The starting design is a nanobody lying against the helices of a Pseudomonas type III secretion needle protein co-chaperone of the EscG/YscG/SsaH family.

Target: MNFNYQEMLRIIRSASFNDEMASELLLELGRHAPACDLAYRFLDIAGHMSAEAKSLAALYQPMAAEKVSSPRN

Starting nanobody: QVQLQESGGGLVQAGGSLRLSCAASGNIFRIIYMGWYRQAPGKEREFVASIWDDGGINYADSVKGRFTISRDNAKNTVYLQMNSLKPEDTAVYYCAVASSDYGVPRYFNYYWGQGTQVTVSS

Backbone model:
């Protein structure tokens, strides 16, 4: 199976951005949650998504800077 | 990268008071949220109180009027003043903090403390 490395970088960047936006929404849902028990679950998920967004961004930066050899080698 | 240290737990008689502290240390640019949760044996962890960076404060219904949350921003420390304690308040109390790091302030992590035991005898 051949990878399109530019498409992969685009997907990783998009996933990082989506996780960042979702984590911010969940944080705000936790802030305004009418049921206090839901706030804890929102914050827990928000934290995991924010950490994942950070990890994906860190991965994307080195991959975008490299000239990637084809895995079809 | 952020460490949480709870303190102030112990054994107290019903009607008594305790004050819990949770100090956050490490790579901290901004604290967004500090909160207290508790877990009694055989039960799910439940929310107790929270304080947000905009000053918003929330309490579980079961502790309203008896518990007071506060924070000291200079010490990155949250407090829980627990008055009129009841045997049903017996639990391990956990601190939770959402904070961002220097260098990457748009991201945050959510940290849990290791817990401090509160036991209220009748």
């Amino acid at each position: 199976m051949n990878f399109n490395y530019q498409e992969m970088l685009r997907i990783i960047r998009s996933a990082s951005f989506n996780d960042e936006m979702a984590s911010e929404l969940l944080l705000e849902l936790g802030r305004h949650a009418p049921a206090c028990d839901l706030a804890y679950r929102f914050l827990d998920i928000a934290g995991h998504m924010s950490a994942e967004a950070k990890s994906l961004a860190a991965l994307y930066q080195p991959m975008a800077a490299e000239k990637v050899s084809s895995p079809r080698n | 990268q952020v460490q949480l240290q709870e303190s102030g737990g112990g054994l107290v008689q019903a009607g008594g008071s305790l004050r819990l502290s949770c100090a956050a240390s490490g790579n901290i640019f901004r604290i967004i949220y500090m909160g207290w949760y508790r877990q009694a044996p055989g039960k799910e962890r439940e929310f107790v109180a929270s304080i947000w960076d905009d000053g918003g404060i929330n309490y579980a219904d079961s502790v309203k009027g008896r518990f007071t949350i506060s924070r000291d921003n200079a010490k990155n420390t949250v407090y829980l003043q627990m008055n009129s304690l009841k045997p049903e308040d017996t639990a391990v109390y956990y601190c939770a903090v959402a904070s961002s790091d220097y260098g990457v302030p748009r991201y945050f992590n959510y940290y849990w403390g290791q817990g401090t035991q509160v036991t209220v005898s009748s």

Structures and binding changes are computed rather than measured, reflecting how a prediction model scores each interface. Numbering is sequential along each chain, not by an antibody scheme.

The nanobody's Ile32, Tyr33, Trp52, Phe108 and Tyr110 cover a hydrophobic patch around target Leu27 and Leu43, while its framework rests on target Cys36 and Tyr40. Salt bridges join Asp53 and Asp54 in CDR2 to target Arg31, and Asp101 and Arg106 in CDR3 to target Lys54 and Glu20, respectively. Every mutation is made in the best nanobody so far, called the template.

What happens on changing asparagine 58 to leucine and phenylalanine 108 to serine? Predicted affinity is far lower, and the template stays. Phe108 in CDR3 lies against target Ser23, Leu27, Ala46, Gly47 and Ser50, whereas Asn58 in CDR2 only grazes target Arg31. Losing the ring is the likelier cause, but the mutant cannot be placed reliably on the target.

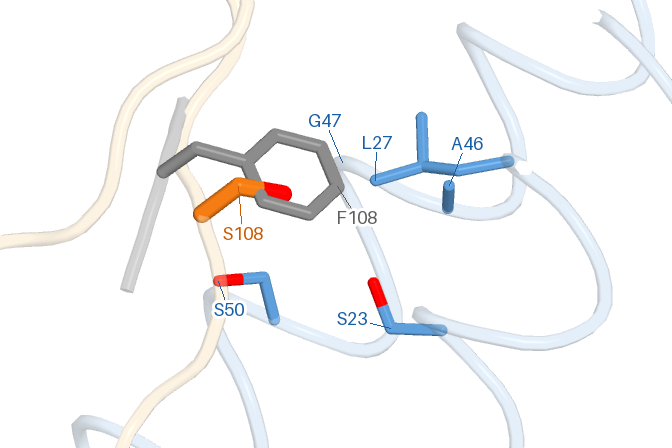
Phenylalanine 108 (gray) to serine (orange), with target Ser23, Leu27, Ala46, Gly47 and Ser50 in blue. In every panel, a dashed line is a polar contact in that particular model; the text counts only contacts that most of the models share.

How does CDR2 take asparagine 58 to tryptophan with tyrosine 59 to arginine? The mutant is about level by the score and is not adopted. Trp58 reaches target Pro34, while Arg59 gives up the tyrosine's faint touch on target Cys36.

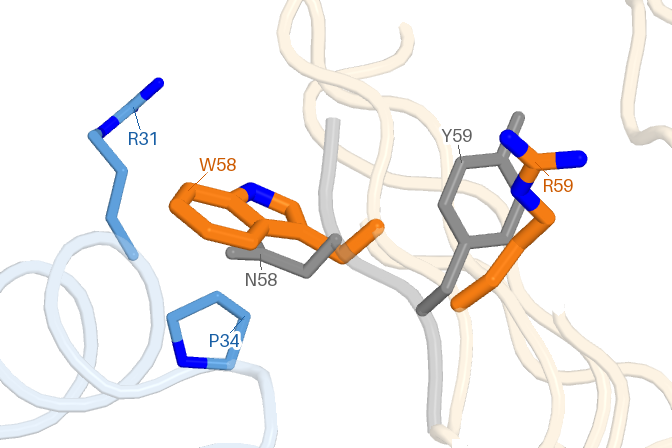
Asparagine 58 to tryptophan and tyrosine 59 to arginine, with target Arg31 and Pro34.

What about alanine 98 to tyrosine and tyrosine 102 to glutamate, both in CDR3? Predicted affinity is higher, and this becomes the template. Where alanine makes no lasting contact, Tyr98 meets target Leu27, Leu43, Ala46 and Gly47. The small alanine and glycine plausibly leave room for a ring beside the leucines. Position 102 has no steady partner before or after. Elsewhere, the Asp101 salt bridge goes, and Tyr107 and Phe108 release target Glu20 and Ser23, respectively.

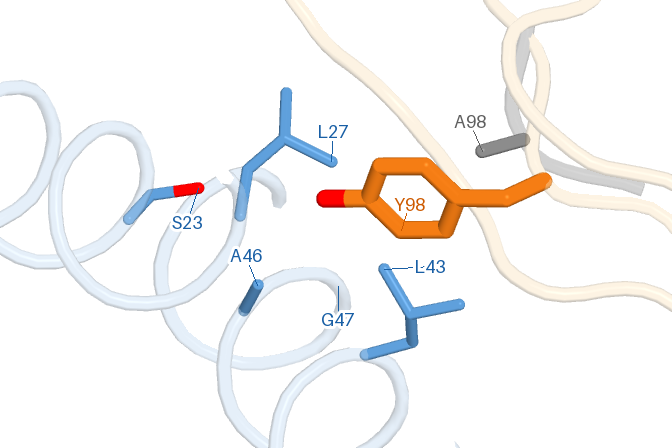
Alanine 98 to tyrosine, with target Leu27, Leu43, Ala46 and Gly47.

How does a mutant fare with isoleucine 32 to arginine and tyrosine 110 to leucine? It is superior by the score, and both mutations carry forward. Arg32 in CDR1 still leans on target Leu27 and adds a salt bridge to target Glu24, which may outweigh the like charge of nearby target Arg31. Leu110 in CDR3 keeps target Leu43 and Asp44 but leaves Tyr40. The nanobody's Asp54 also settles against target Arg31.

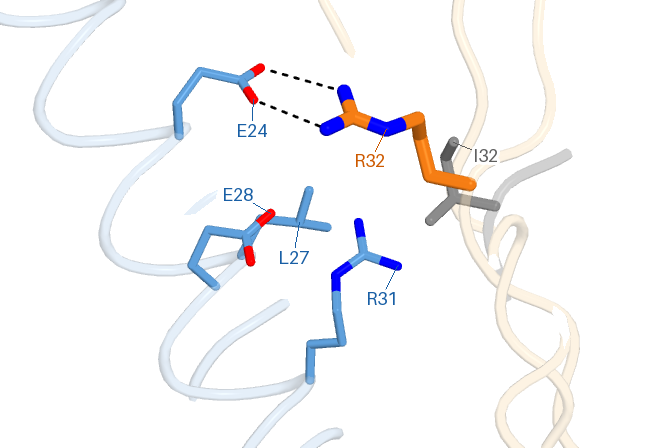
Isoleucine 32 to arginine, with target Glu24, Leu27, Glu28 and Arg31.

What follows from valine 104 to glutamate and phenylalanine 108 to asparagine? Predicted affinity is lower, so neither is kept. Val104 in CDR3 rests on target Lys54, but glutamate finds no stable partner despite its complementary charge. Asn108 preserves the backbone hydrogen bond to target Ser50, by now the only steady contact of Phe108. The salt bridge from Arg106 to target Glu20 breaks.

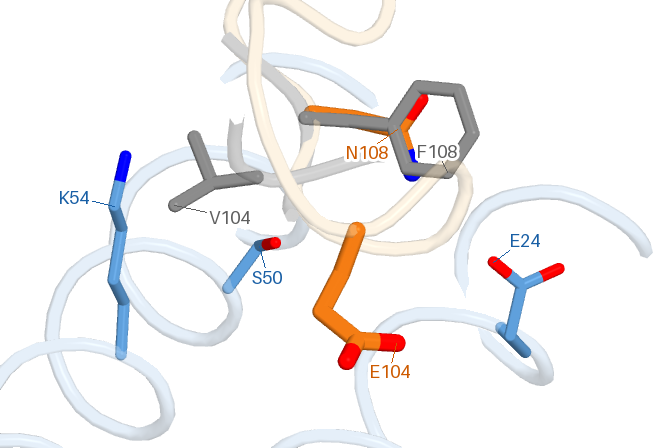
Valine 104 to glutamate and phenylalanine 108 to asparagine, with target Glu24, Ser50 and Lys54.

How does CDR3 respond to proline 105 to glycine and asparagine 109 to serine? The mutant has higher predicted affinity and becomes the template. Neither old residue holds the target, nor does Gly105, and Ser109 merely brushes target Gly47, so direct contacts explain little. The salt bridge from Asp101 to target Lys54 returns, perhaps because the loop can settle differently.

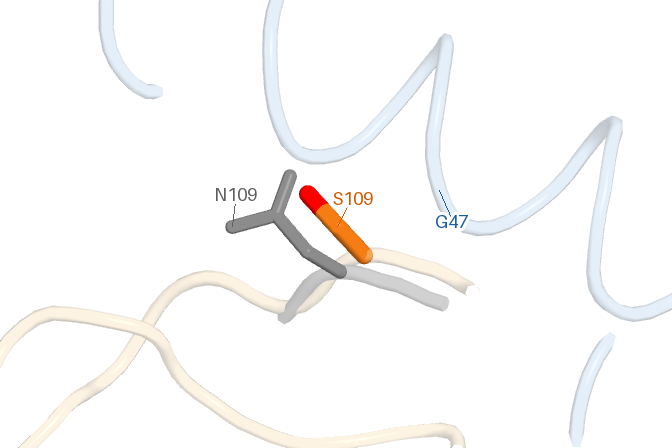
Asparagine 109 to serine, with target Gly47.

What comes of arginine 32 to isoleucine with tyrosine 98 to leucine? The result is far inferior by the score, and the template stands. Ile32 retains target Leu27 but cannot pair with Glu24. Leu98 only skims target Leu27 and Leu43 and misses Ala46 and Gly47. Phe108 regains target Ser23 and Leu27, apparently too little to compensate.

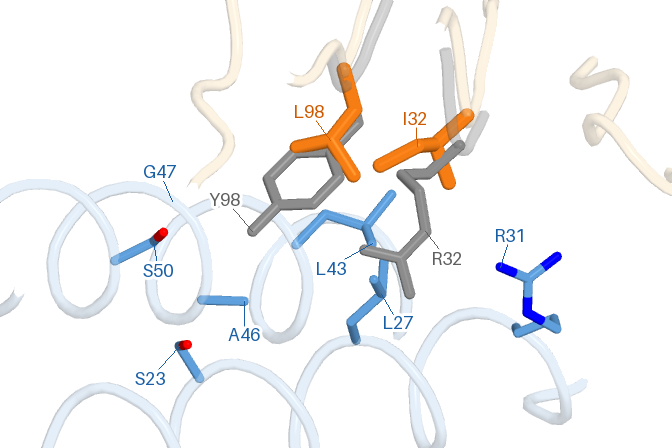
Arginine 32 to isoleucine and tyrosine 98 to leucine, with target Leu27, Arg31, Leu43, Ala46 and Gly47.

And arginine 32 to methionine with leucine 110 to valine? Predicted affinity is much lower, and the mutant is dropped. No trustworthy bound arrangement emerges. Methionine lacks the charge to pair with target Glu24, and valine may be too short for target Leu43 and Asp44, so either could be responsible.

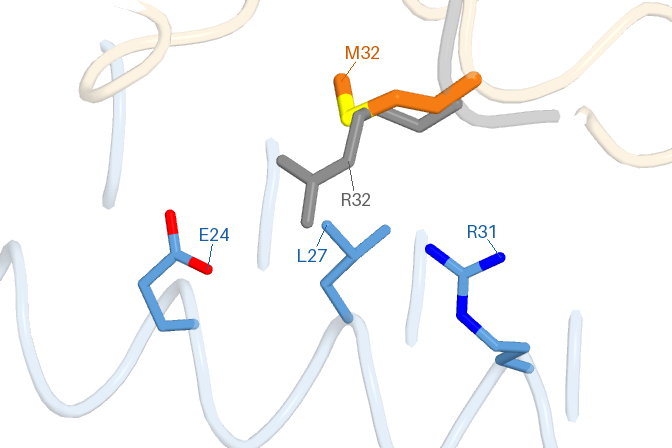
Arginine 32 to methionine, with target Glu24, Leu27 and Arg31.

What is the effect of tyrosine 98 to asparagine and glutamate 102 to glutamine? By the score, this mutant is far inferior and is set aside. Small, polar Asn98 keeps only a trace of contact with target Leu27, probably leaving the hydrophobic patch poorly filled. Gln102 loses a glancing contact with target Lys54. The nanobody shifts, its framework Phe47 moving from target Cys36 and Asp37 to Pro34.

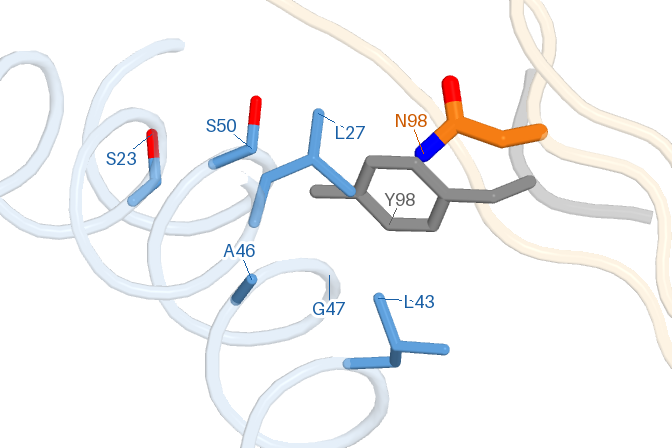
Tyrosine 98 to asparagine, with target Leu27, Leu43, Ala46 and Gly47.

Where do glutamate 102 to tyrosine and phenylalanine 108 to tyrosine lead? Predicted affinity is essentially unchanged, and the template remains. Tyr102 lies more fully against target Lys54, and Tyr108 keeps the backbone bond to target Ser50, while Arg106 loses its packing against target Glu20. That tyrosine can return at 102 suggests Tyr98 supplies the earlier gain, although no mutant isolates it.

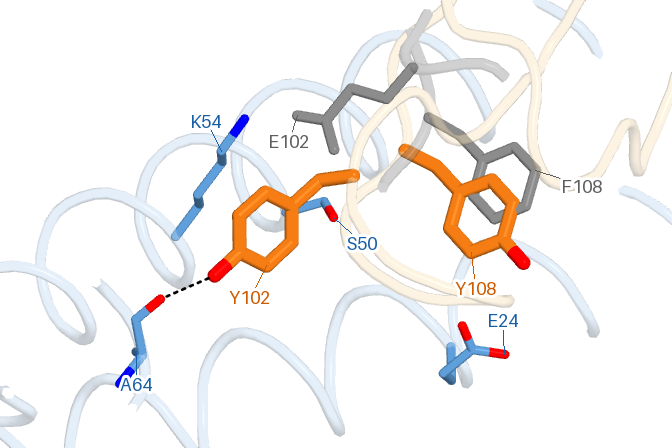
Glutamate 102 to tyrosine and phenylalanine 108 to tyrosine, with target Glu24, Ser50 and Lys54.

How about tyrosine 33 to phenylalanine with tyrosine 98 to leucine? Predicted affinity is far lower, and both are discarded. Phe33 in CDR1 touches target Leu43 as tyrosine does, but Leu98 scarcely reaches target Leu27 and loses the ring's other partners. Arg32 also slips off that leucine. A second setback involving Leu98 suggests that hydrophobicity without the ring's reach is insufficient.

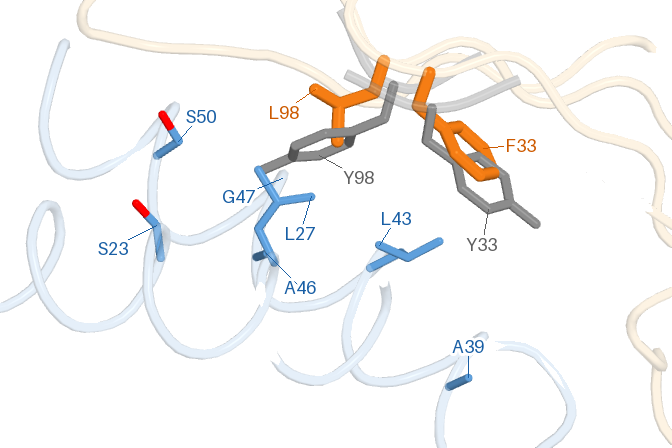
Tyrosine 33 to phenylalanine and tyrosine 98 to leucine, with target Leu27, Ala39, Leu43 and Ala46.

What do tyrosine 33 to isoleucine and phenylalanine 108 to leucine do? They make the mutant far inferior by the score, leaving the template in place. Tyr33 normally meets target Leu43, and the Phe108 backbone bonds to target Ser50. Ring shape may matter at either site, but the mutant's placement is too uncertain to tell.

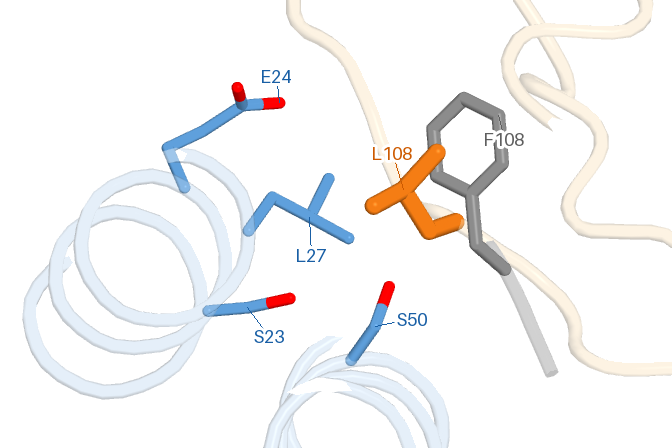
Phenylalanine 108 to leucine, with target Ser23, Glu24, Leu27 and Ser50.

What results from tyrosine 33 to valine and arginine 106 to asparagine? Much lower predicted affinity rules this mutant out. Val33 hardly reaches target Leu43. Neutral Asn106 trades the arginine's packing and salt bridge at target Glu20 for light touches on Glu20 and Ser50. New hydrogen bonds from Asn58 and Tyr98 to the target backbone seem unable to cover these losses.

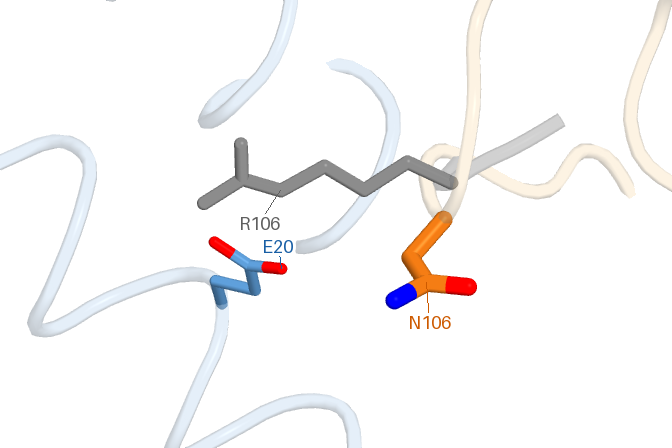
Arginine 106 to asparagine, with target Glu20.

How do arginine 106 to tyrosine and phenylalanine 108 to threonine fare? The pair is far inferior by the score and is not retained. The nanobody changes position, with Tyr106 on target Lys54 instead of Glu20, and Thr108 against target Gly47 and Ser50 without the backbone bond. Asp101 also loses its salt bridge, so missing charge pairs in CDR3 are a plausible cause.

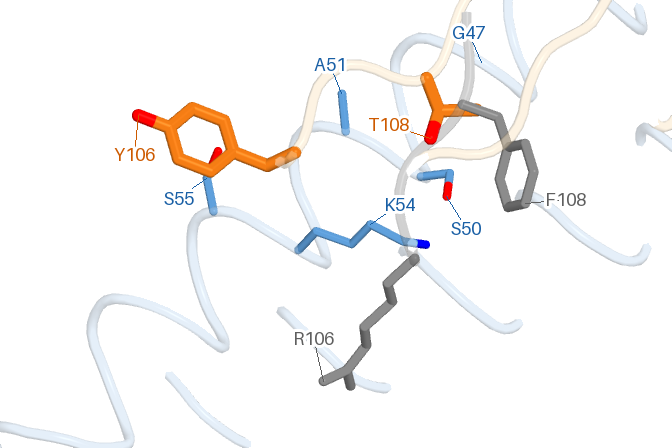
Arginine 106 to tyrosine and phenylalanine 108 to threonine, with the template laid onto the new pose beside target Gly47, Ser50 and Lys54.

What happens with aspartate 101 to glycine and tyrosine 107 to serine? Predicted affinity is lower, and the template holds. Gly101 cannot form the salt bridge to target Lys54. Ser107 in CDR3 still meets that lysine but exchanges target Ala53 for Ser50 and Ala51. Arg106 lets go of target Glu20 too, suggesting that the effects spread along the loop.

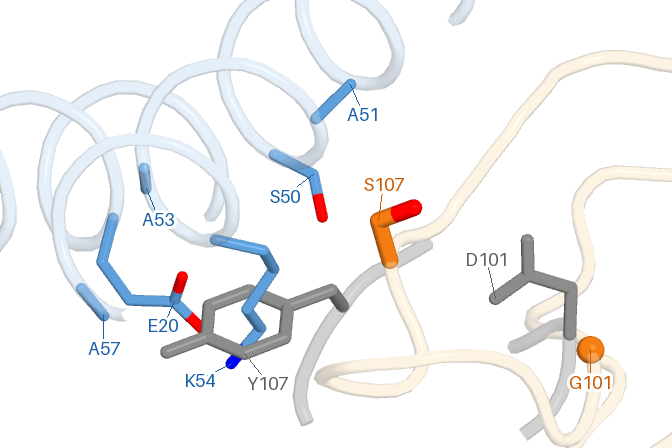
Aspartate 101 to glycine and tyrosine 107 to serine, with target Glu20, Ser50, Ala53 and Lys54.

What about arginine 32 to isoleucine with leucine 110 to arginine? This mutant is far inferior by the score and is left behind. Arg110 forms a salt bridge with target Asp44 but gives up the leucine's packing there and on Leu43. Ile32 forfeits the bridge to target Glu24, and Tyr98 loses target Leu27. The new charge pair appears to be a poor exchange.

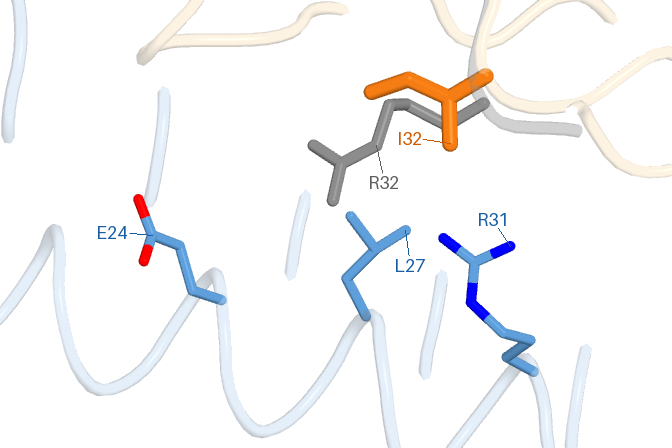
Arginine 32 to isoleucine, with target Glu24, Leu27 and Arg31.

How does the template take tyrosine 107 to asparagine and leucine 110 to valine? Predicted affinity is far lower, and neither is adopted. Tyr107 ordinarily covers target Ala53 and Lys54, and Leu110 covers target Leu43 and Asp44. Smaller side chains may lose that cover, but no dependable complex is predicted. The same happens in the other Val110 mutant, casting suspicion on valine without isolating it.

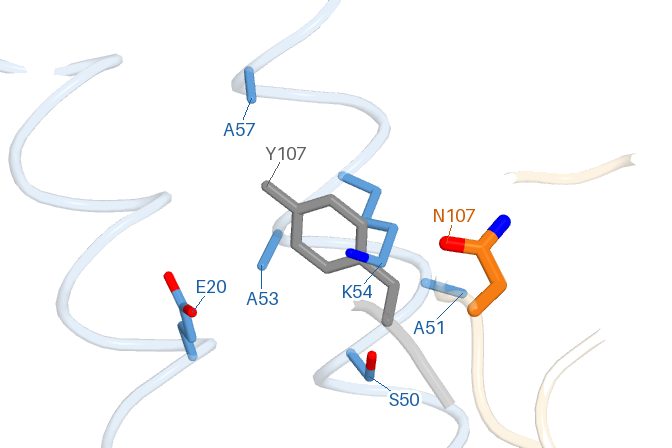
Tyrosine 107 to asparagine, with target Glu20, Ala53, Lys54 and Ala57.

The best design overall combines isoleucine 32 to arginine, alanine 98 to tyrosine, tyrosine 102 to glutamate, proline 105 to glycine, asparagine 109 to serine and tyrosine 110 to leucine. Its predicted affinity is far higher than that of the starting design, and its interface is modelled with moderate confidence.

Final nanobody: QVQLQESGGGLVQAGGSLRLSCAASGNIFRIRYMGWYRQAPGKEREFVASIWDDGGINYADSVKGRFTISRDNAKNTVYLQMNSLKPEDTAVYYCAVYSSDEGVGRYFSLYWGQGTQVTVSS

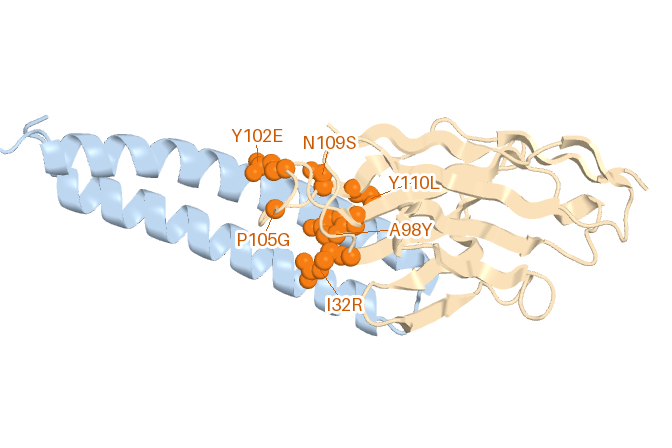
The whole final complex, with the target pale blue, the nanobody pale orange and the mutated side chains as orange spheres.

The predictions favor a binder that thoroughly covers the patch around target Leu27 and Leu43, using a large aromatic side chain such as tyrosine at 98 alongside Tyr33, Trp52 and Leu110. Around this core they favor complementary charges: Arg32 for target Glu24, Asp53 and Asp54 for target Arg31, Asp101 for target Lys54, and Arg106 for target Glu20. Framework Tyr37, Phe47 and Trp112 extend the interface over target Cys36, Asp37 and Tyr40. In CDR3, they prefer Gly105 with Ser109, tyrosine at 107, and phenylalanine or tyrosine at 108, while 102 appears to accept glutamate or tyrosine.

Because the mutations come in pairs, these preferences for single positions are inferences. With that caution, the predictions argue against smaller side chains at 98, removing the rings at 33, 107 or 108, neutralizing 32, 101 or 106, and placing valine or arginine at 110.